The binder covers an exposed β-strand edge on a DUF1062 domain-containing protein from Corallococcus, together with the neighbouring strands and loops. This surface offers backbone groups for hydrogen bonding amid methionine, tryptophan and charged side chains.

Target sequence: MTAVRVGESECGDCGRPVELIAGQVASEGLRWWASYTCAHCGRMIEMDGWGIPEASFREAFLRADGTWGLKIHASGSQAVLALKLLRAELGLSLVETGRLRDRMTGVVTEVTLAEVRHLQQLLGRSGVETSRIRLDAEHG

Starting minibinder, 66 residues: DLKDPEKYYSVIIYNSKTGKIEFFLKDKKGNLVEKLTMSKFLMYAALLLKDEQERIKKVLEEAMAQ

The two are predicted to dock like this:
């Protein structure tokens, strides 16, 4: 479990600057947490949730752990199964599902490290082979 | 019964000056849904993985040590 810095915020009691930290975990599900402790007044907040965190937390995870793509090593009925599972998990619209289908031979998503691990676990439980690739390290 | 943990998140707030500890459930937009009793909060915490339960236990112990 690795904490990352999300950014500066204000303490809800005293208004002084606090550092919001957060973490994202792919274990038996995709989970996130966030916290701060105010050194001035001692206020502490802990938040714990499931699924996709809000954009500011997610941005921090992308910055800290990189941007990751999912590659699906499947054809025929396995590719159809993978698409169905990803549609359900990511809540994709019909248009988004069609775009995902068109990319099934390449990189199908751009997500956090915890998110790509979660998708690999989801697909792997159904026998769909996958790999992950770090996208933000590929320049040149 | 507990609300769907995939649609909501729990919050602990502790104030060291008053010694007060509060528990809340919020939706993913951050709106307050329910102020929880400690016993109901612990029911949500029991749904967490063991590593996450230990982190929450440590937070509660730090809050109670005041």
């Amino acid at each position: 479990m690795t904490a990352v810095r999300v950014g500066e915020s204000e303490c809800g009691d005293c208004g002084r600057p606090v550092e919001l930290i957060a973490g994202q975990v792919a274990s038996e599900g995709l989970r996130w947490w966030a916290s701060y402790t105010c050194a001035h007044c001692g206020r502490m907040i802990e938040m714990d949730g499931w699924g996709i965190p809000e954009a500011s937390f997610r941005e921090a995870f992308l910055r800290a752990d990189g941007t990751w793509g999912l590659k699906i090593h499947a054809s025929g009925s396995q590719a159809v199964l993978a698409l169905k599972l990803l549609r359900a998990e990511l809540g994709l619209s019909l248009v988004e599902t069609g775009r995902l289908r068109d990319r099934m031979t390449g990189v199908v998503t751009e997500v956090t490290l915890a998110e790509v691990r979660h998708l690999q676990q989801l697909l792997g439980r159904s026998g769909v082979e996958t790999s992950r690739i770090r996208l933000d390290a590929e320049h040149g | 019964d507990l609300k769907d943990p995939e649609k909501y998140y729990s919050v602990i707030i502790y104030n060291s000056k008053t010694g007060k500890i509060e528990f809340f459930l919020k939706d993913k937009k951050g709106n307050l849904v329910e102020k929880l009793t400690m016993s109901k909060f612990l029911m949500y915490a029991a749904l967490l993985l063991k590593d996450e339960q230990e982190r929450i236990k440590k937070v509660l112990e730090e809050a109670m040590a005041q």

All structures and outcomes here are computed rather than measured. At the start, the binder's first strand pairs with the target's edge: binder S10, I12 and Y14 form backbone hydrogen bonds with target D48, E46 and M44, respectively. The binder's second helix lies alongside. Every substitution is in the binder, and each mutant is made from and compared with the working design, the best sequence so far.

In terms of predicted binding, Y9I/K17G makes the binder far inferior to the working design. Binder Y9 rests against target W32 and M47, while binder K17, in a loop, touches target C41. Losing the ring and the long side chain may loosen both ends of the strand, but the mutant cannot be placed reliably, and neither substitution can be blamed alone.

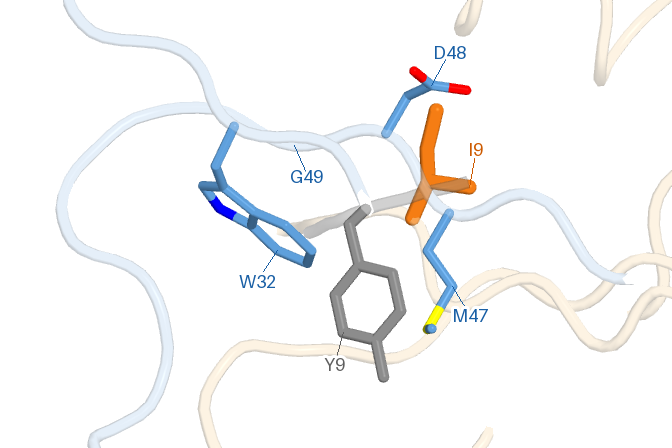
Y9I laid onto the earlier pose near target W32 and M47, with the old side chain gray, the new one orange and target residues blue. Throughout, dashed lines are the polar contacts of just the one model drawn; a bond that most other predictions lack is treated as absent in the text.

The bottom line on Y14A is greatly improved predicted binding. Alanine keeps the backbone bond to target M44 and now nestles against that residue. Binder N15 and K17 also reach target G42, and binder E62 meets target M44. Removing the bulky ring plausibly lets the two proteins settle closer. Y14A enters the working design.

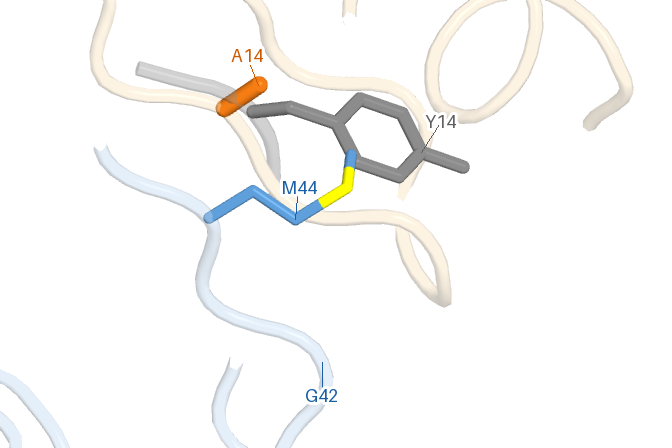
Y14A beside target G42 and M44.

I12H is expected to give a much worse binder. Binder I12, in the middle of the paired strand, both bonds to the backbone of target E46 and leans against that residue. With histidine, no dependable pose emerges. A polar ring may fit poorly where an aliphatic side chain sat.

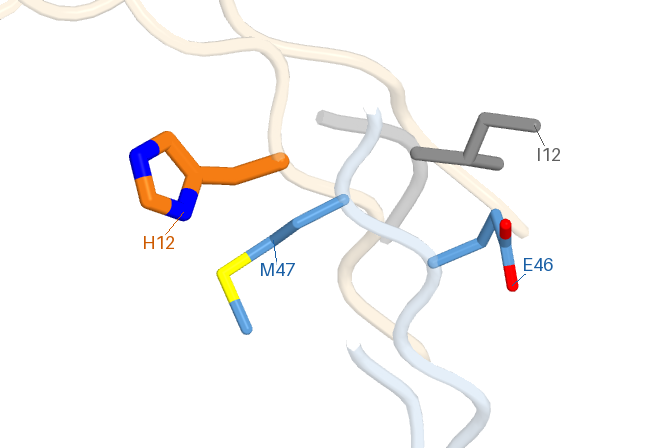
I12H laid onto the earlier pose near target E46 and M47.

The model estimates that I12L/E62K boosts binding. Leucine retains the backbone bond and packing with target E46, and lysine on the second helix touches target M44 as glutamate did. Nearby, binder V11 and I13 gain contact with target I45 and R43, respectively. Leucine may seat the strand better, or lysine may suit the acidic surface nearby. Their contributions cannot be separated, and both are carried forward.

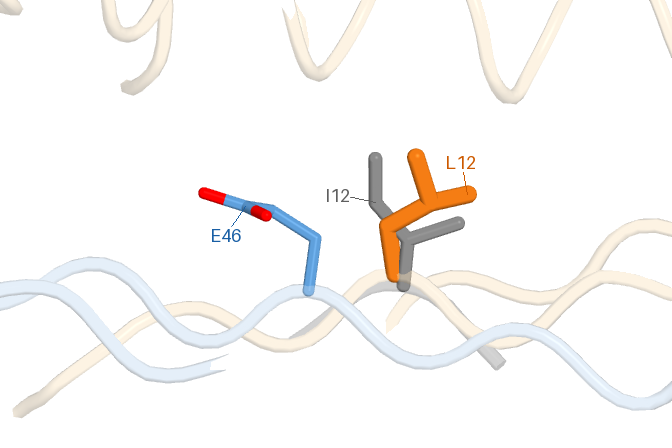
I12L beside target E46.

For modelled binding, K28W/V59F leaves the binder inferior to the working design. Binder K28 reaches from a loop to hydrogen-bond with the backbone of target W50 and I52, whereas tryptophan finds no lasting partner. On the helix, phenylalanine extends valine's contact with target M44 to I45 and E46, but binder L12, S16 and L48 lose packing. A broader contact at one position need not improve the whole interface.

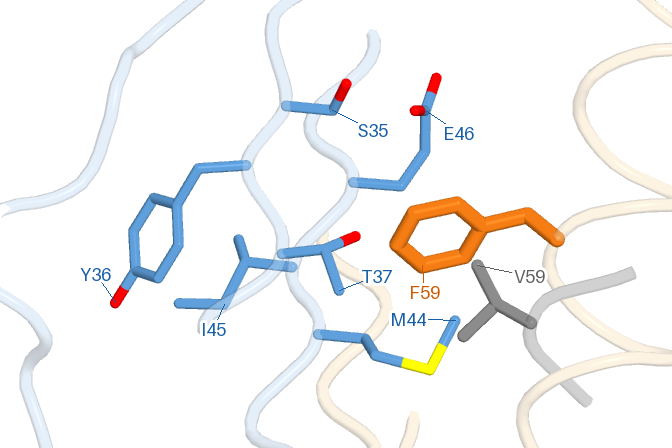
V59F near target M44, I45 and E46.

For P5L/K17M, the prediction comes down to much poorer binding. Both positions lie in loops: binder P5 sits against target W50, and binder K17 bonds to the backbone of target H40 while touching C41 and G42. The mutant has no trustworthy pose. Losing proline's rigidity or lysine's hydrogen-bonding amine could be responsible.

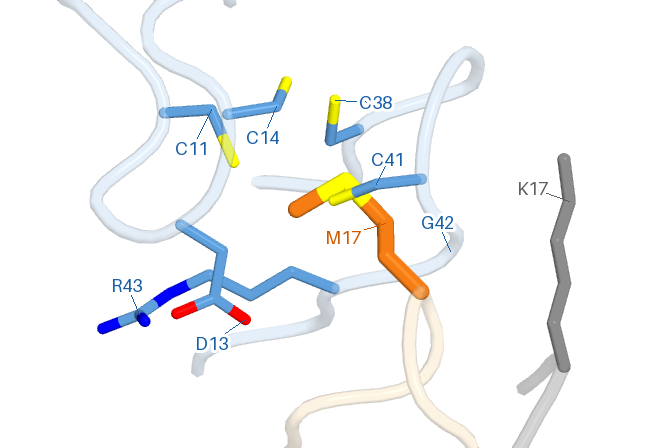
K17M laid onto the earlier pose near target C41 and G42.

L12R/A14D reads, in the prediction, as a far worse binder. The original residues pair with the backbone of target E46 and M44, and the mutant's placement is uncertain. Charged side chains are costly to strip of water, which may make them awkward on this closely packed strand.

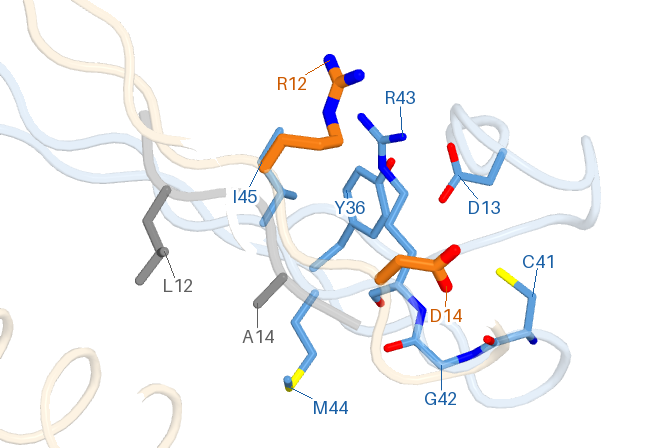
L12R/A14D laid onto the earlier pose near target R43, M44 and I45.

By the model's estimate, I13V leaves binding about the same. Valine, one carbon smaller, keeps this strand position's contact with target I45 but no longer reaches target R43. Binder V11 also loses its contact with target I45. These lost contacts seem dispensable, though the working design keeps isoleucine.

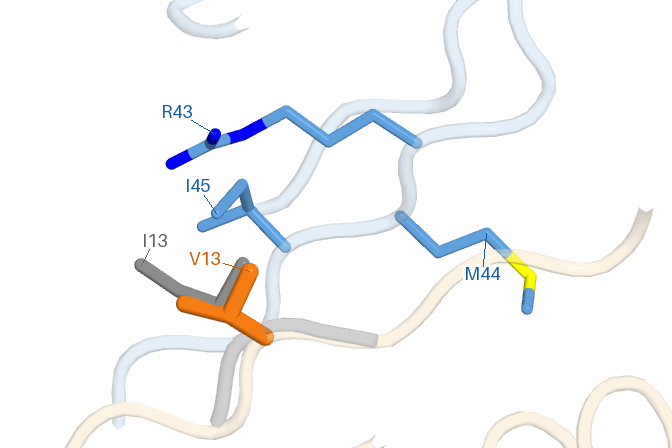
I13V beside target R43, M44 and I45.

As a partner for the target, A14Q is predicted to be far inferior to the working design. The backbone bond to target M44 survives, and binder S16 gains hydrogen bonds to target D13. However, binder L12 loses its packing against target E46, and binder N15 lets go of target C41 and G42. As with tyrosine, a larger side chain here appears to disturb how the strand sits.

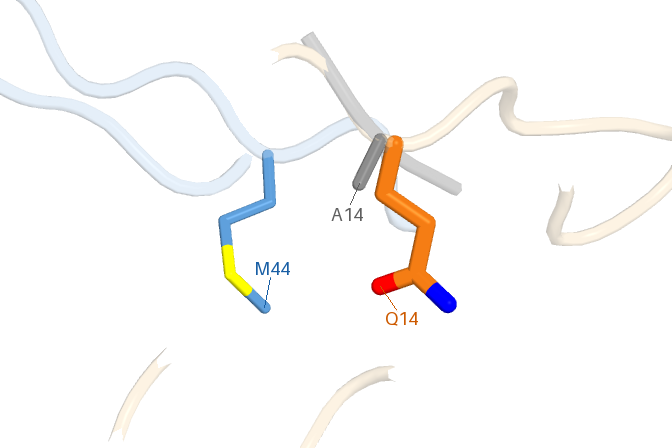
A14Q beside target M44.

The computed verdict on N15M/E52D is much poorer binding. Binder N15, at the strand's end, bonds to the backbone of target C41 and touches G42. Methionine lacks its polar amide. Binder E52 lies near the similarly charged target D48, and aspartate keeps that negative charge. Without a reliable pose, the cause remains open.

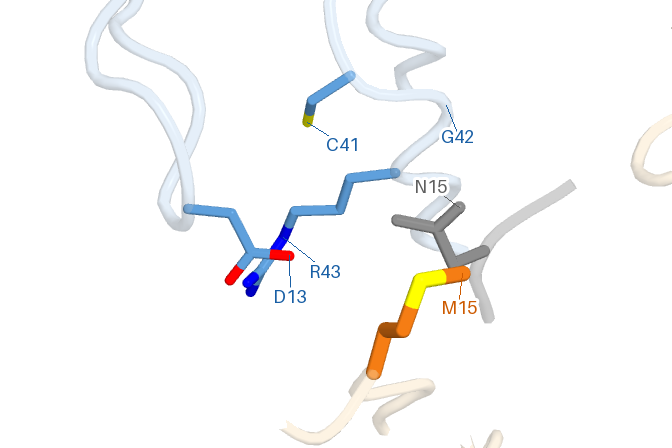
N15M laid onto the earlier pose near target C41 and G42.

Y9A/N15L is likewise a paired substitution, and it is expected to bind far worse. The pose shifts: binder position 9 trades packing against target W32 and M47 for a backbone bond with W50, while position 15 leaves target C41 and G42 for M44. Binder V11 replaces S10 opposite target D48. The strand has slipped along the edge, suggesting that one or both original side chains help set its register.

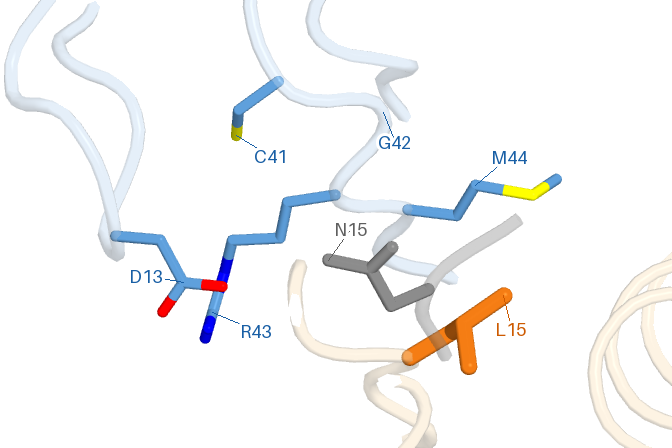
N15L near target C41, G42 and M44.

The model estimates that E52R strengthens binding. Glutamate on the binder's second helix placed a negative charge beside target D48. Arginine instead forms salt bridges with target E46 and D48 and lies against W33, which binder R55 no longer touches. Turning repulsion into attraction is the likely explanation, and E52R joins the working design.

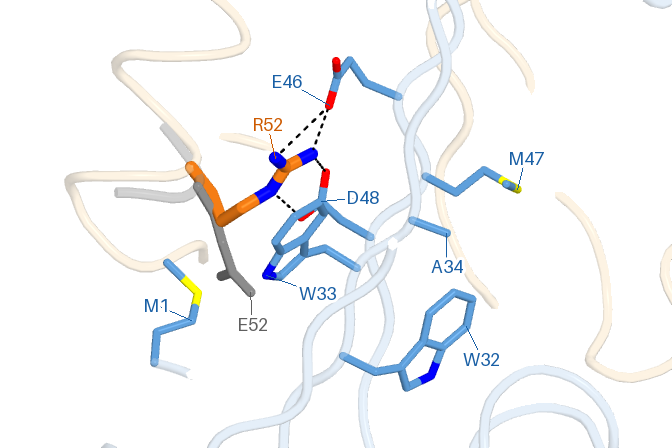
E52R near target W33, E46 and D48.

In predicted binding, A14Y/R52Q falls far below the working design. Glutamine gives up arginine's salt bridges, instead touching target R31 and bonding to the backbone of target W32 and G49. Tyrosine keeps the backbone bond to target M44 and presses against it, while binder L12, N15 and S16 lose packing. Both renewed crowding and lost charge may contribute.

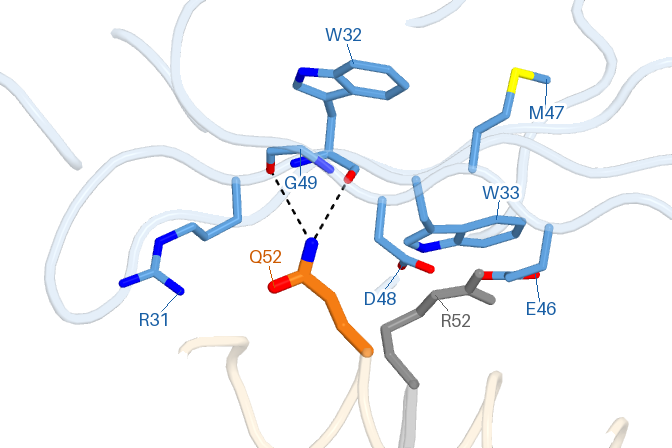
R52Q near target R31, W32 and G49.

The upshot of K28I/R52K is essentially unaffected predicted binding. Lysine at binder position 52 preserves the salt bridges to target E46 and D48 and the contact with W33, and also touches target M1. Isoleucine at binder position 28 loses the hydrogen bond to target W50, while binder R55 gains one to target S35. Either positive residue seems workable at 52, although opposing effects could cancel. Neither substitution is kept.

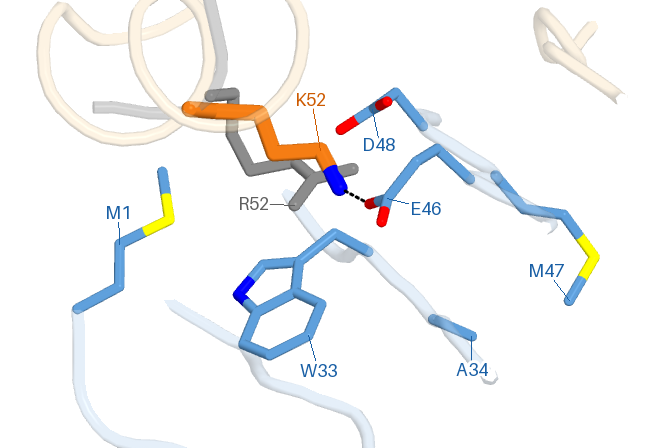
R52K near target M1, W33, E46 and D48.

R55K is modelled as a roughly neutral change. On the second helix, lysine reproduces arginine's packing and salt bridge with target E46, suggesting that either positive group serves. The working design retains arginine.

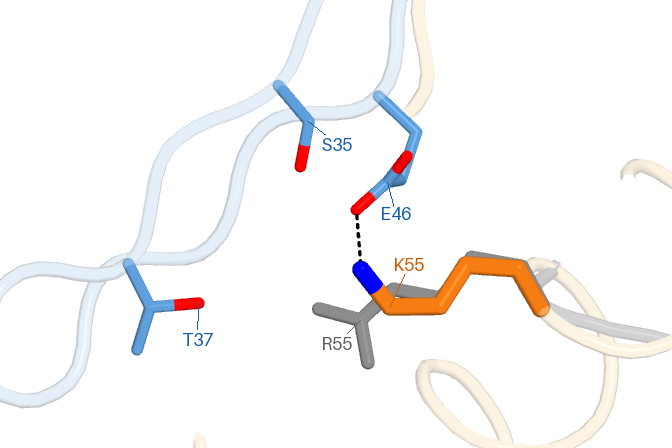
R55K near target S35, T37 and E46.

By the model's reckoning, I13V/I56R hardly changes binding. Valine again keeps target I45 and loses R43. Binder I56 only grazes target D48, whereas arginine lies against it and forms a salt bridge. That bridge may add little because binder R52 already engages the same carboxylate. The working design stays as it is.

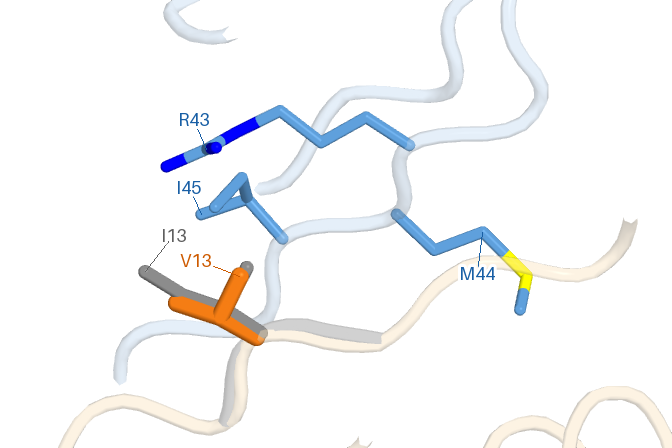
I13V, from I13V/I56R, beside target R43, M44 and I45.

The best design overall carries I12L/Y14A/E52R/E62K. Its interface is modelled with confidence, and it is predicted to bind far better than the start.

Final sequence: DLKDPEKYYSVLIANSKTGKIEFFLKDKKGNLVEKLTMSKFLMYAALLLKDRQERIKKVLEKAMAQ

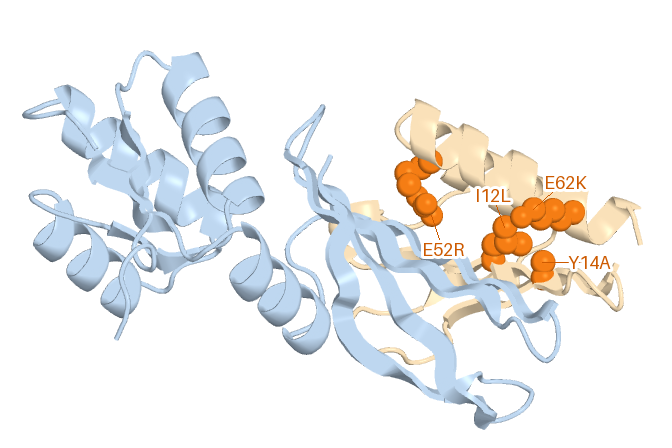
The whole final complex, with the target pale blue, the binder pale orange and side chains that differ from the start as orange spheres.

Against this target, the predictions favor a binder strand whose positions 10, 12 and 14 pair with target D48, E46 and M44. The clearest preference is for a small side chain at 14, with alanine well ahead of tyrosine or glutamine. Position 12 suits an aliphatic residue, and 13 accepts isoleucine or valine. Binder P5, Y9, N15 and K17 appear worth keeping, with rings against the target's tryptophans at one end and hydrogen bonds to its loop at the other, though each was changed only in a pair.

On the helix, the predictions favor arginine or lysine at binder positions 52 and 55, facing target E46 and D48, while V59 and K62 cover target M44. Extra positive charge at 56 brings no evident gain. They argue against bulk at 14, polar or charged replacements at 12 and 14, and an acidic side chain at 52.